Designing a minibinder against a TusA-related sulfurtransferase

The target is a TusA-related sulfurtransferase from Clostridiaceae, possibly just one domain of the protein.

Target sequence: MAKIDVRGMSCPQPILMTKNAIKSSPKNIEVLVDDNTARNNVSRFLQNQGYKLTVKNMDEESLIYGEK

Its site spans loop residues G8 to P12 and D35, plus helical residues Q13, I15, L16, K19, T37, A38, N41, R44, F45 and N48. The 88-residue binder meets it with helices 2 and 3.

Starting binder: SKMREELIKEAEKGIEALKKARKEGKSKKEAFRIYKEATSPAEELFGKILDAIANADEETREAYEILMDEMLRIMREGLKEAERILSQ

Predicted starting complex, target first:
């Protein structure tokens, strides 16, 4: 289980942290984002890596769950 | 390549906008926001590369993934320079 918080980070840090977190090929990953662009790009990146995603959108942040 | 040149130019423009904002008396936070706005086209282009990877066959996918890594490196170096300037 990998779990990262990339709120407040600017491109490209959300992707770089996510890429690093999945180096061990975890079955589950959770990413907390506070920006629509980061949410979309992290989601696209994780889908490209084979994760099935569930995204919970909240007022000012989103929680991305990935499972493979 | 043309895409790499465009990314470097965007990073340079972002750094110049950051420096100008600080010279004009804007706060570090405001100057960084201006940097992010100036470099947002690179972030949009990165999203398009991710979409291309999603739709590519295996050989084309590998080529786009190499390009993605190059883009990440260029953007990371630009961010590190912006942070260095703001730490002065």
């Amino acid at each position: 289980m990998a779990k990262i918080d990339v709120r407040g980070m600017s491109c490209p840090q959300p992707i770089l942290m996510t890429k690093n977190a999945i180096k061990s090929s975890p079955k589950n990953i959770e990413v907390l984002v506070d920006d629509n662009t980061a949410r979309n790009n992290v989601s696209r990146f994780l889908q490209n890596q084979g994760y099935k995603l569930t995204v919970k959108n909240m007022d000012e942040e989103s929680l991305i769950y990935g499972e493979k | 390549s043309k895409m790499r040149e465009e990314l470097i130019k965007e990073a340079e423009k972002g750094i110049e906008a950051l420096k100008k904002a600080r010279k004009e008396g804007k706060s570090k936070k405001e100057a960084f926001r201006i940097y992010k706005e100036a470099t947002s086209p690179a972030e949009e282009l990165f999203g398009k590369i991710l979409d291309a990877i999603a739709n590519a066959d295996e050989e084309t996918r590998e080529a786009y993934e190499i390009l993605m890594d190059e883009m990440l490196r260029i953007m990371r170096e630009g961010l590190k320079e912006a942070e260095r300037i703001l730490s002065q």

All structures and outcomes here come from computation, with nothing measured experimentally. Each trial modifies the baseline, meaning the best design so far, and is compared with it. Substitutions are always in the binder, and the residues they contact are the target's.

1. E43W+D69Q+M75T. E43 on helix 2 rests against C11 and T37, while on helix 3, D69 forms a salt bridge with K19 and M75 covers C11 and P12. The modelled interface deteriorates sharply. W43 adds P12 and a backbone hydrogen bond to N41, but Q69 only grazes K19 and T75 loses C11. The missing charge pair or the bulky tryptophan could be responsible.

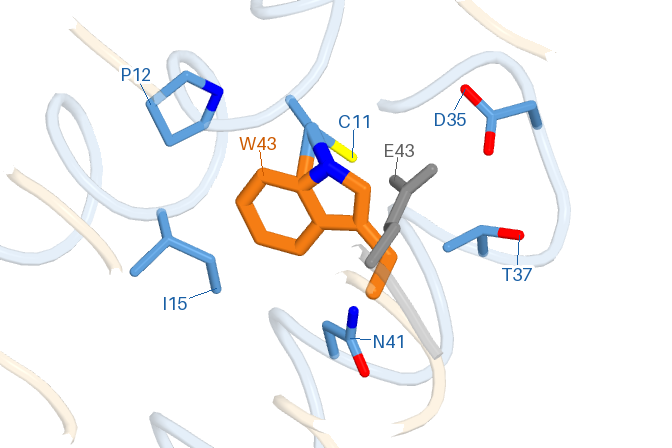
Binder E43W near target C11, P12, T37 and N41, with the old side chain gray, the new one orange and target residues blue. Throughout, dashed lines are the polar contacts of just the one model drawn; the text follows the consensus of the predictions, so the two can differ.

2. I53V. This helix 2 isoleucine leans on N48. The prediction is essentially unchanged, and the baseline stays. Valine still reaches N48, so the extra carbon seems dispensable, although binder D51 stops nestling against R44.

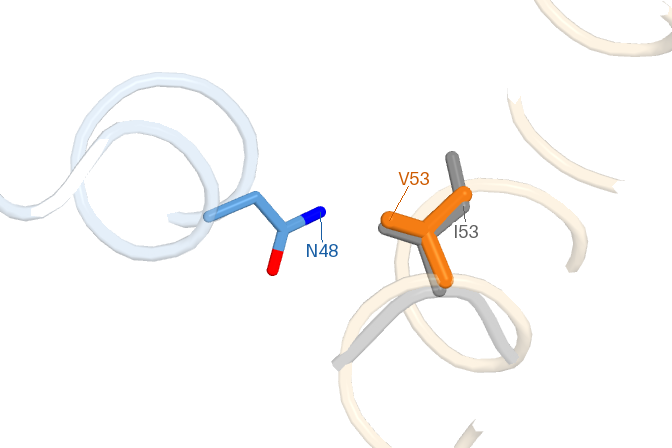
Binder I53V beside target N48.

3. R61E+M68W+D69E. Along helix 3, R61 hydrogen-bonds to the N48 backbone, M68 touches F45 and D69 pairs with K19. The result is a large predicted loss. E69 preserves the salt bridge and W68 reaches both I15 and F45, but E61 has no stable partner. Binder I53 also leaves N48, and L72 trades I15 for P12. Glutamate cannot replace arginine as a donor, and tryptophan may crowd its neighbours.

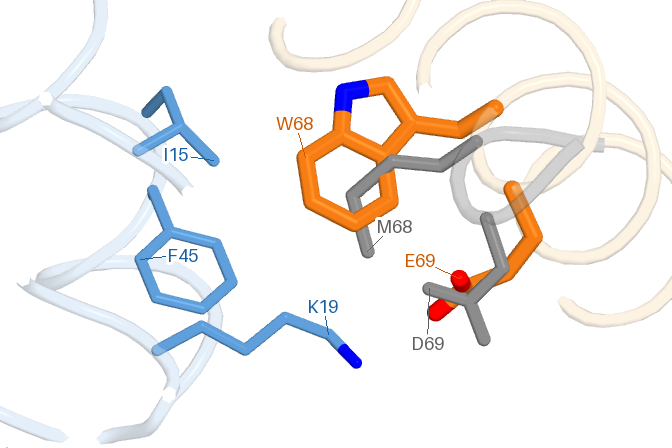
Binder M68W and D69E with target I15, K19 and F45.

4. I53T+R61Y+M75I. I53 and R61 both engage N48, and M75 lies over C11 and P12. The modelled interface deteriorates badly. No reliable binding pose emerges, so there are no contacts to explain why.

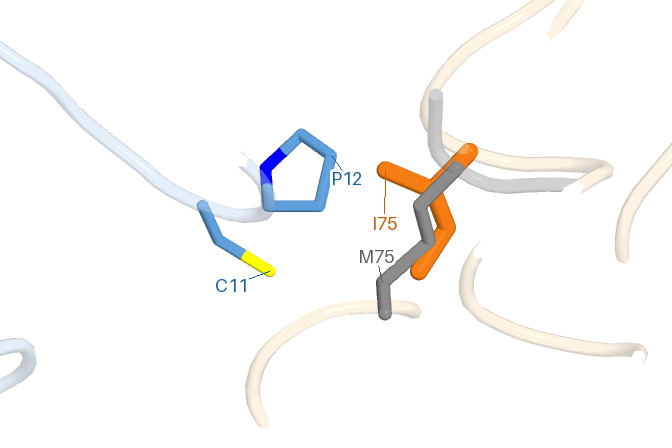
Binder M75I with target C11 and P12.

5. T39I+A54G+R76H. On helix 2, T39 has no stable contact and A54 brushes N48, while R76 on helix 3 touches L16. The modelled interface improves, and this becomes the baseline. I39 grazes C11, G54 still brushes N48, and H76 meets both P12 and L16. A compact ring may suit that nonpolar patch, though no substitution is tested alone.

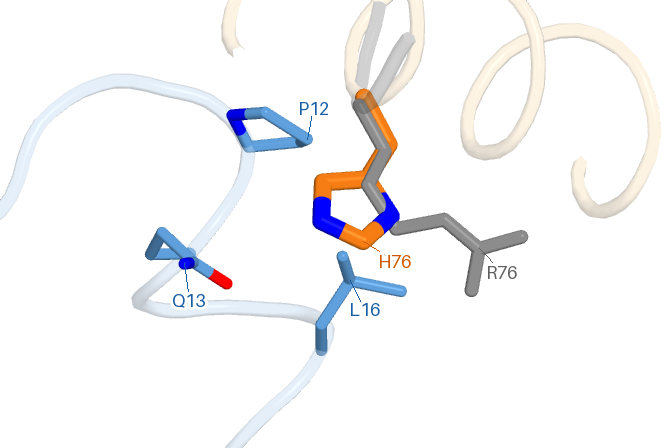
Binder R76H near target P12, Q13 and L16.

6. E43D+F46Y+L72E. E43 touches C11 and T37, close to the like-charged D35. F46 on helix 2 contacts I15, and L72 on helix 3 covers I15 and L16. A predicted loss follows. D43 gains hydrogen bonds to N41, Y46 keeps I15, and E72 exchanges I15 for P12 and a K19 salt bridge. However, binder I53 and R61 lose N48, and M68 loses F45. A carboxylate among nonpolar residues may cost more than the new bonds return.

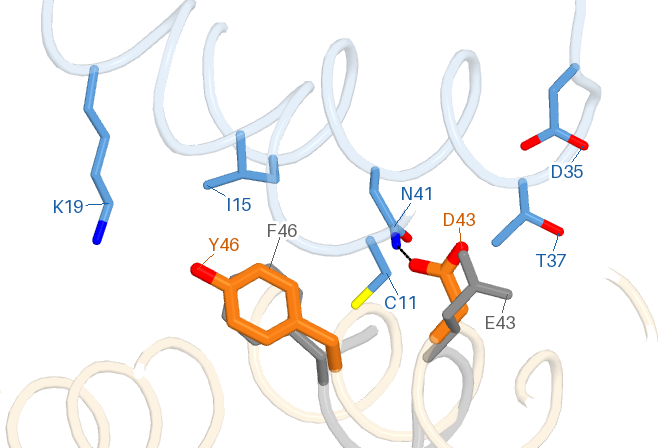
Binder E43D and F46Y near target C11, I15, D35, T37 and N41.

7. L50Q+M75E+L79F. L50 on helix 2 sits against N41, R44 and F45, with a backbone hydrogen bond to N48. M75 covers C11 and P12, and L79 on helix 3 meets P12 and Q13. The predicted loss is severe. No dependable pose is found, so blaming the new polar side chains is only a guess.

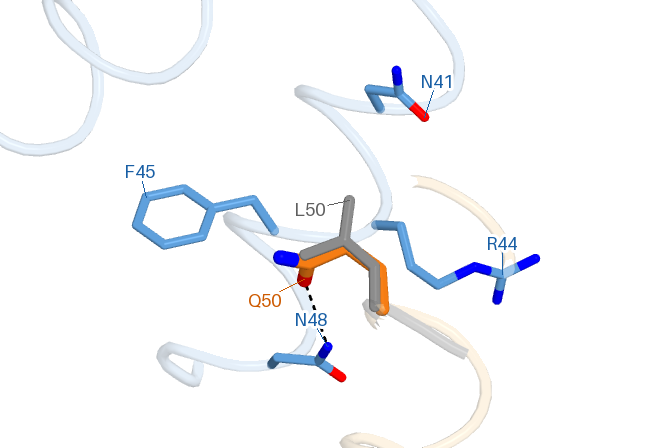
Binder L50Q with target N41, R44, F45 and N48.

8. I39V+F46Y+M75S. I39 grazes C11, F46 touches I15, and M75 spans C11 and P12. The modelled interface holds about level, and the baseline is kept. V39 loses contact and S75 retains only P12, but Y46 now reaches C11 as well as I15, perhaps compensating. Binder E43 gains a backbone hydrogen bond to N41, while F32, L72 and L79 shed contacts. Methionine at 75 thus appears replaceable in this setting.

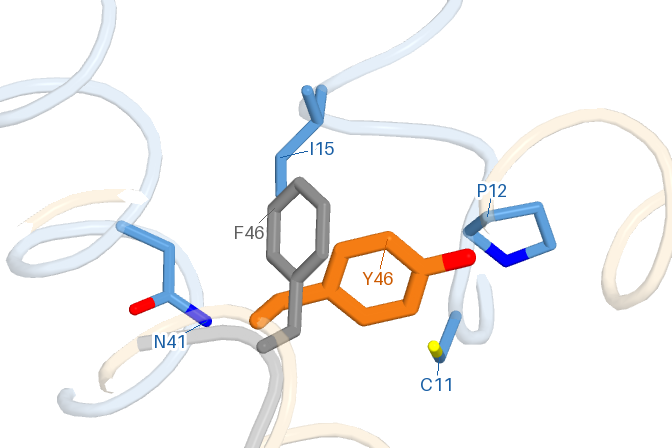
Binder F46Y near target C11, P12, I15 and N41.

9. S40R. This helix 2 serine makes no lasting contact with the target. Here there is a predicted gain, and R40 joins the baseline. It forms a salt bridge with D35, and binder E43 gains a backbone hydrogen bond to N41. Arginine probably helps by reaching an acid that serine cannot, and may also ease repulsion between binder E43 and target D35.

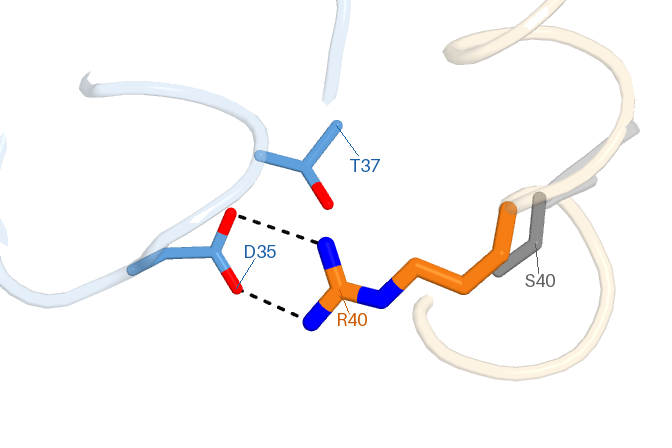
Binder S40R with target D35 and T37.

10. L50M. The leucine is nestled among N41, R44 and F45, its backbone bonded to N48. The modelled interface deteriorates steeply. Methionine keeps all of this and adds I15, so the contacts do not explain the result. Leucine's branched, less flexible shape may simply fit better.

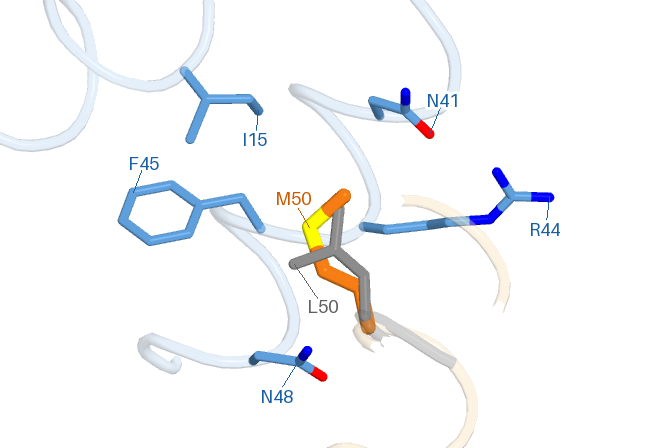
Binder L50M with target I15, N41, R44, F45 and N48.

11. L50M+G54N+L72V+L79K. L50 occupies its site by F45, G54 skims N48, L72 covers I15 and L16, and L79 meets P12 and Q13. This brings a large predicted loss. N54 hydrogen-bonds to N48 and binder R40 to T37, but M50 and binder R61 lose their bonds to N48. V72 swaps I15 for P12, and K79 drops Q13. L50M is costly alone and could account for much of this.

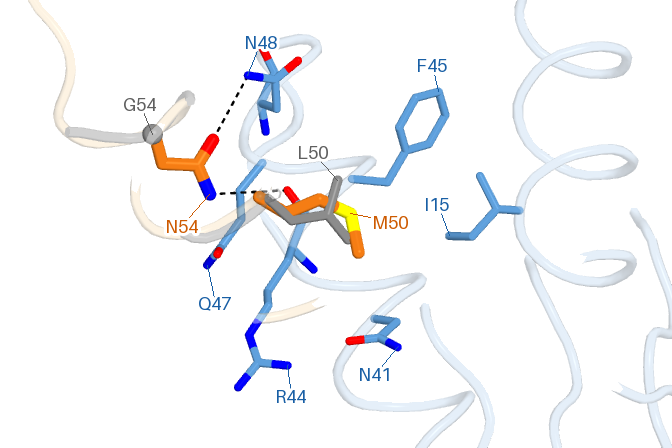
Binder L50M and G54N near target N41, R44, F45 and N48.

12. E6A+R33K+F46L+E58G. F46 touches I15, whereas E6 (helix 1), R33 (helix 2) and E58 (a loop) have no stable target contacts. The modelled interface improves, and all four substitutions are carried forward. L46 only skims C11, I15 and N41, the other three remain unengaged, and binder R40 now also lies against T37. A smaller residue at 46 may let the helix settle, but the contacts leave the cause unclear.

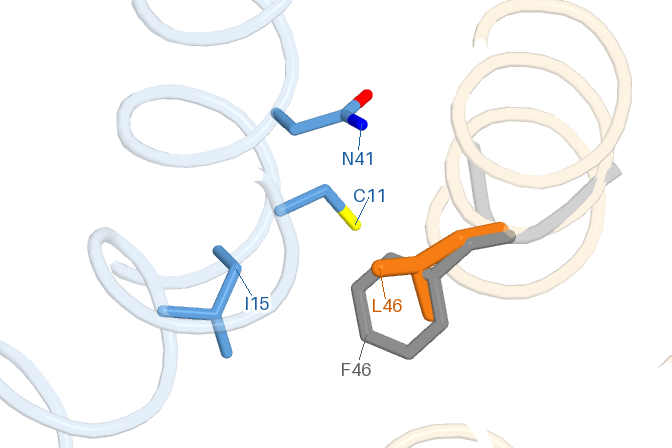
Binder F46L with target C11, I15 and N41.

13. E44N. Binder E44, on helix 2, makes glancing contact with T37. There is no appreciable predicted change, so E44 stays. Asparagine touches T37 just as lightly, suggesting that the charge matters little here.

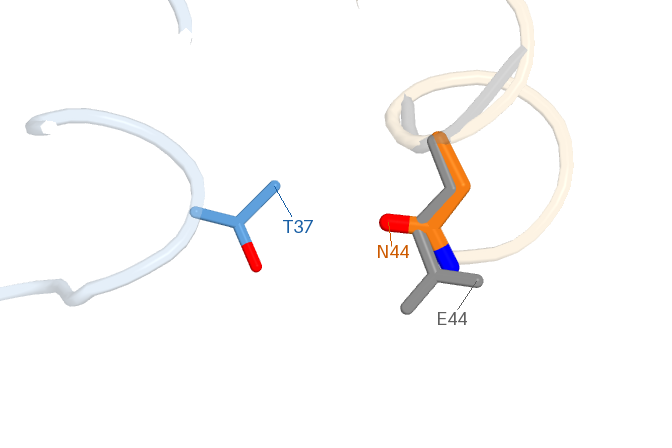
Binder E44N beside target T37.

14. L50Q. Leucine again starts against N41, R44 and F45, with its backbone bond to N48. The modelled interface deteriorates. Glutamine adds hydrogen bonds to the N41 and F45 backbones, but binder M68 shifts from F45 to I15 and D51 sits less snugly on R44. Since nonpolar methionine fares even worse, shape probably matters as well as polarity.

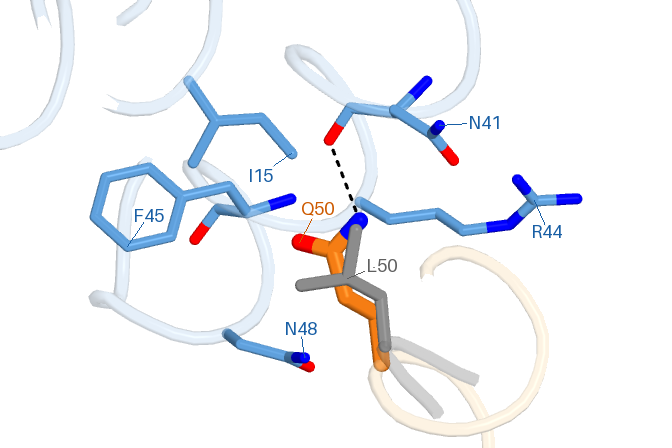
Binder L50Q with target I15, N41, R44, F45 and N48.

15. K36N+L50S+H76F. K36 on helix 2 rests on S10, L50 contacts N41, R44, F45 and N48, and H76 covers P12 and L16. The outcome is a heavy predicted loss. F76 retains both partners, but N36 disengages, S50 keeps only hydrogen bonds to N48, and binder R40 loses D35 and T37. Serine is probably too small to fill leucine's space, though the other losses may contribute.

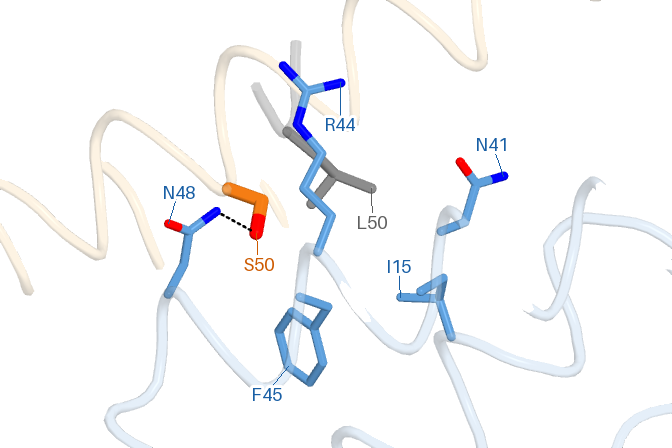
Binder L50S with target I15, N41, R44, F45 and N48.

16. D51Q. This helix 2 aspartate lies against R44 and forms a salt bridge with it. The modelled interface is neither better nor worse to any real degree, and D51 remains. Glutamine hardly reaches R44, so the bridge seems to add little, perhaps because water competes for it.

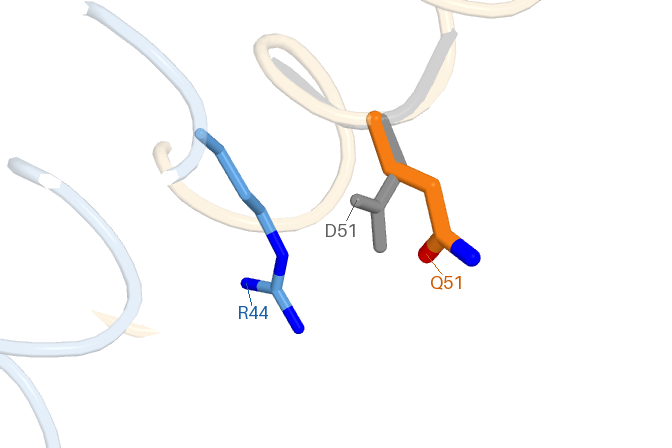
Binder D51Q beside target R44.

17. K36R+D51T+I53P+H76R. K36 touches S10, D51 pairs with R44, I53 leans on N48, and H76 covers P12 and L16. The modelled interface deteriorates greatly. R36 adds a D35 salt bridge and a hydrogen bond to the M9 backbone, R76 keeps both partners, and T51 touches R44 without a charge pair. P53 only grazes N48, while binder L50 loses its bond to N48 and R40 leaves T37. Proline lacks the amide hydrogen a helix needs, making distortion of helix 2 a plausible cause.

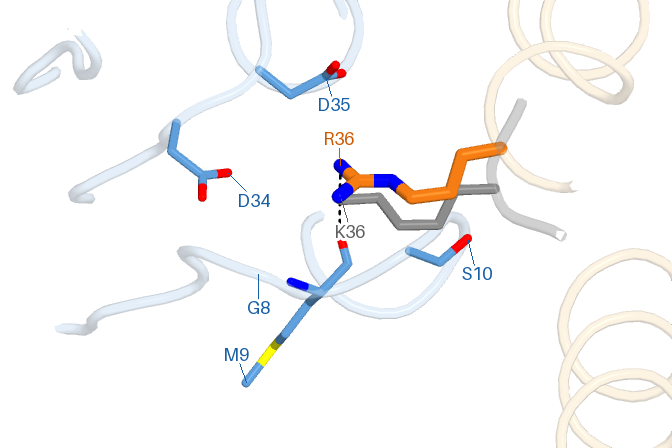
Binder K36R near target M9, S10 and D35.

The best design overall comes from trial 12. It carries E6A+R33K+T39I+S40R+F46L+A54G+E58G+R76H and shows a large predicted gain over the start, with a confidently modelled interface.

Final binder: SKMREALIKEAEKGIEALKKARKEGKSKKEAFKIYKEAIRPAEELLGKILDAIGNADGETREAYEILMDEMLRIMHEGLKEAERILSQ

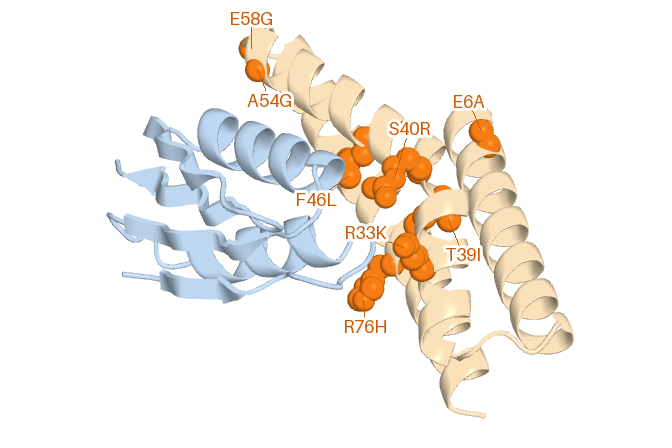
The final complex, with the target pale blue, the binder pale orange and side chains that differ from the start as orange spheres.

For this target, the predictions most clearly favor leucine at binder position 50, against target N41, R44 and F45, and arginine at 40, opposite target D35. Both are supported by single substitutions.

With less certainty, they favor keeping the largely nonpolar helix 3 face of M68, L72, M75, H76 and L79 over target F45, I15, L16, C11 and P12. Around it, binder R61 donates a hydrogen bond to the N48 backbone, D69 supplies an acid for K19, and F32 and K36 rest on S10. Binder positions 44 and 51 tolerate neutral amides, 53 accepts valine, and the best design has leucine rather than an aromatic ring at 46.

The predictions argue against replacing L50 and, more tentatively, against removing R61, placing a charge at 72 or putting proline in helix 2. They favor a good fit over added contacts, since several designs gain hydrogen bonds or salt bridges and still fare worse.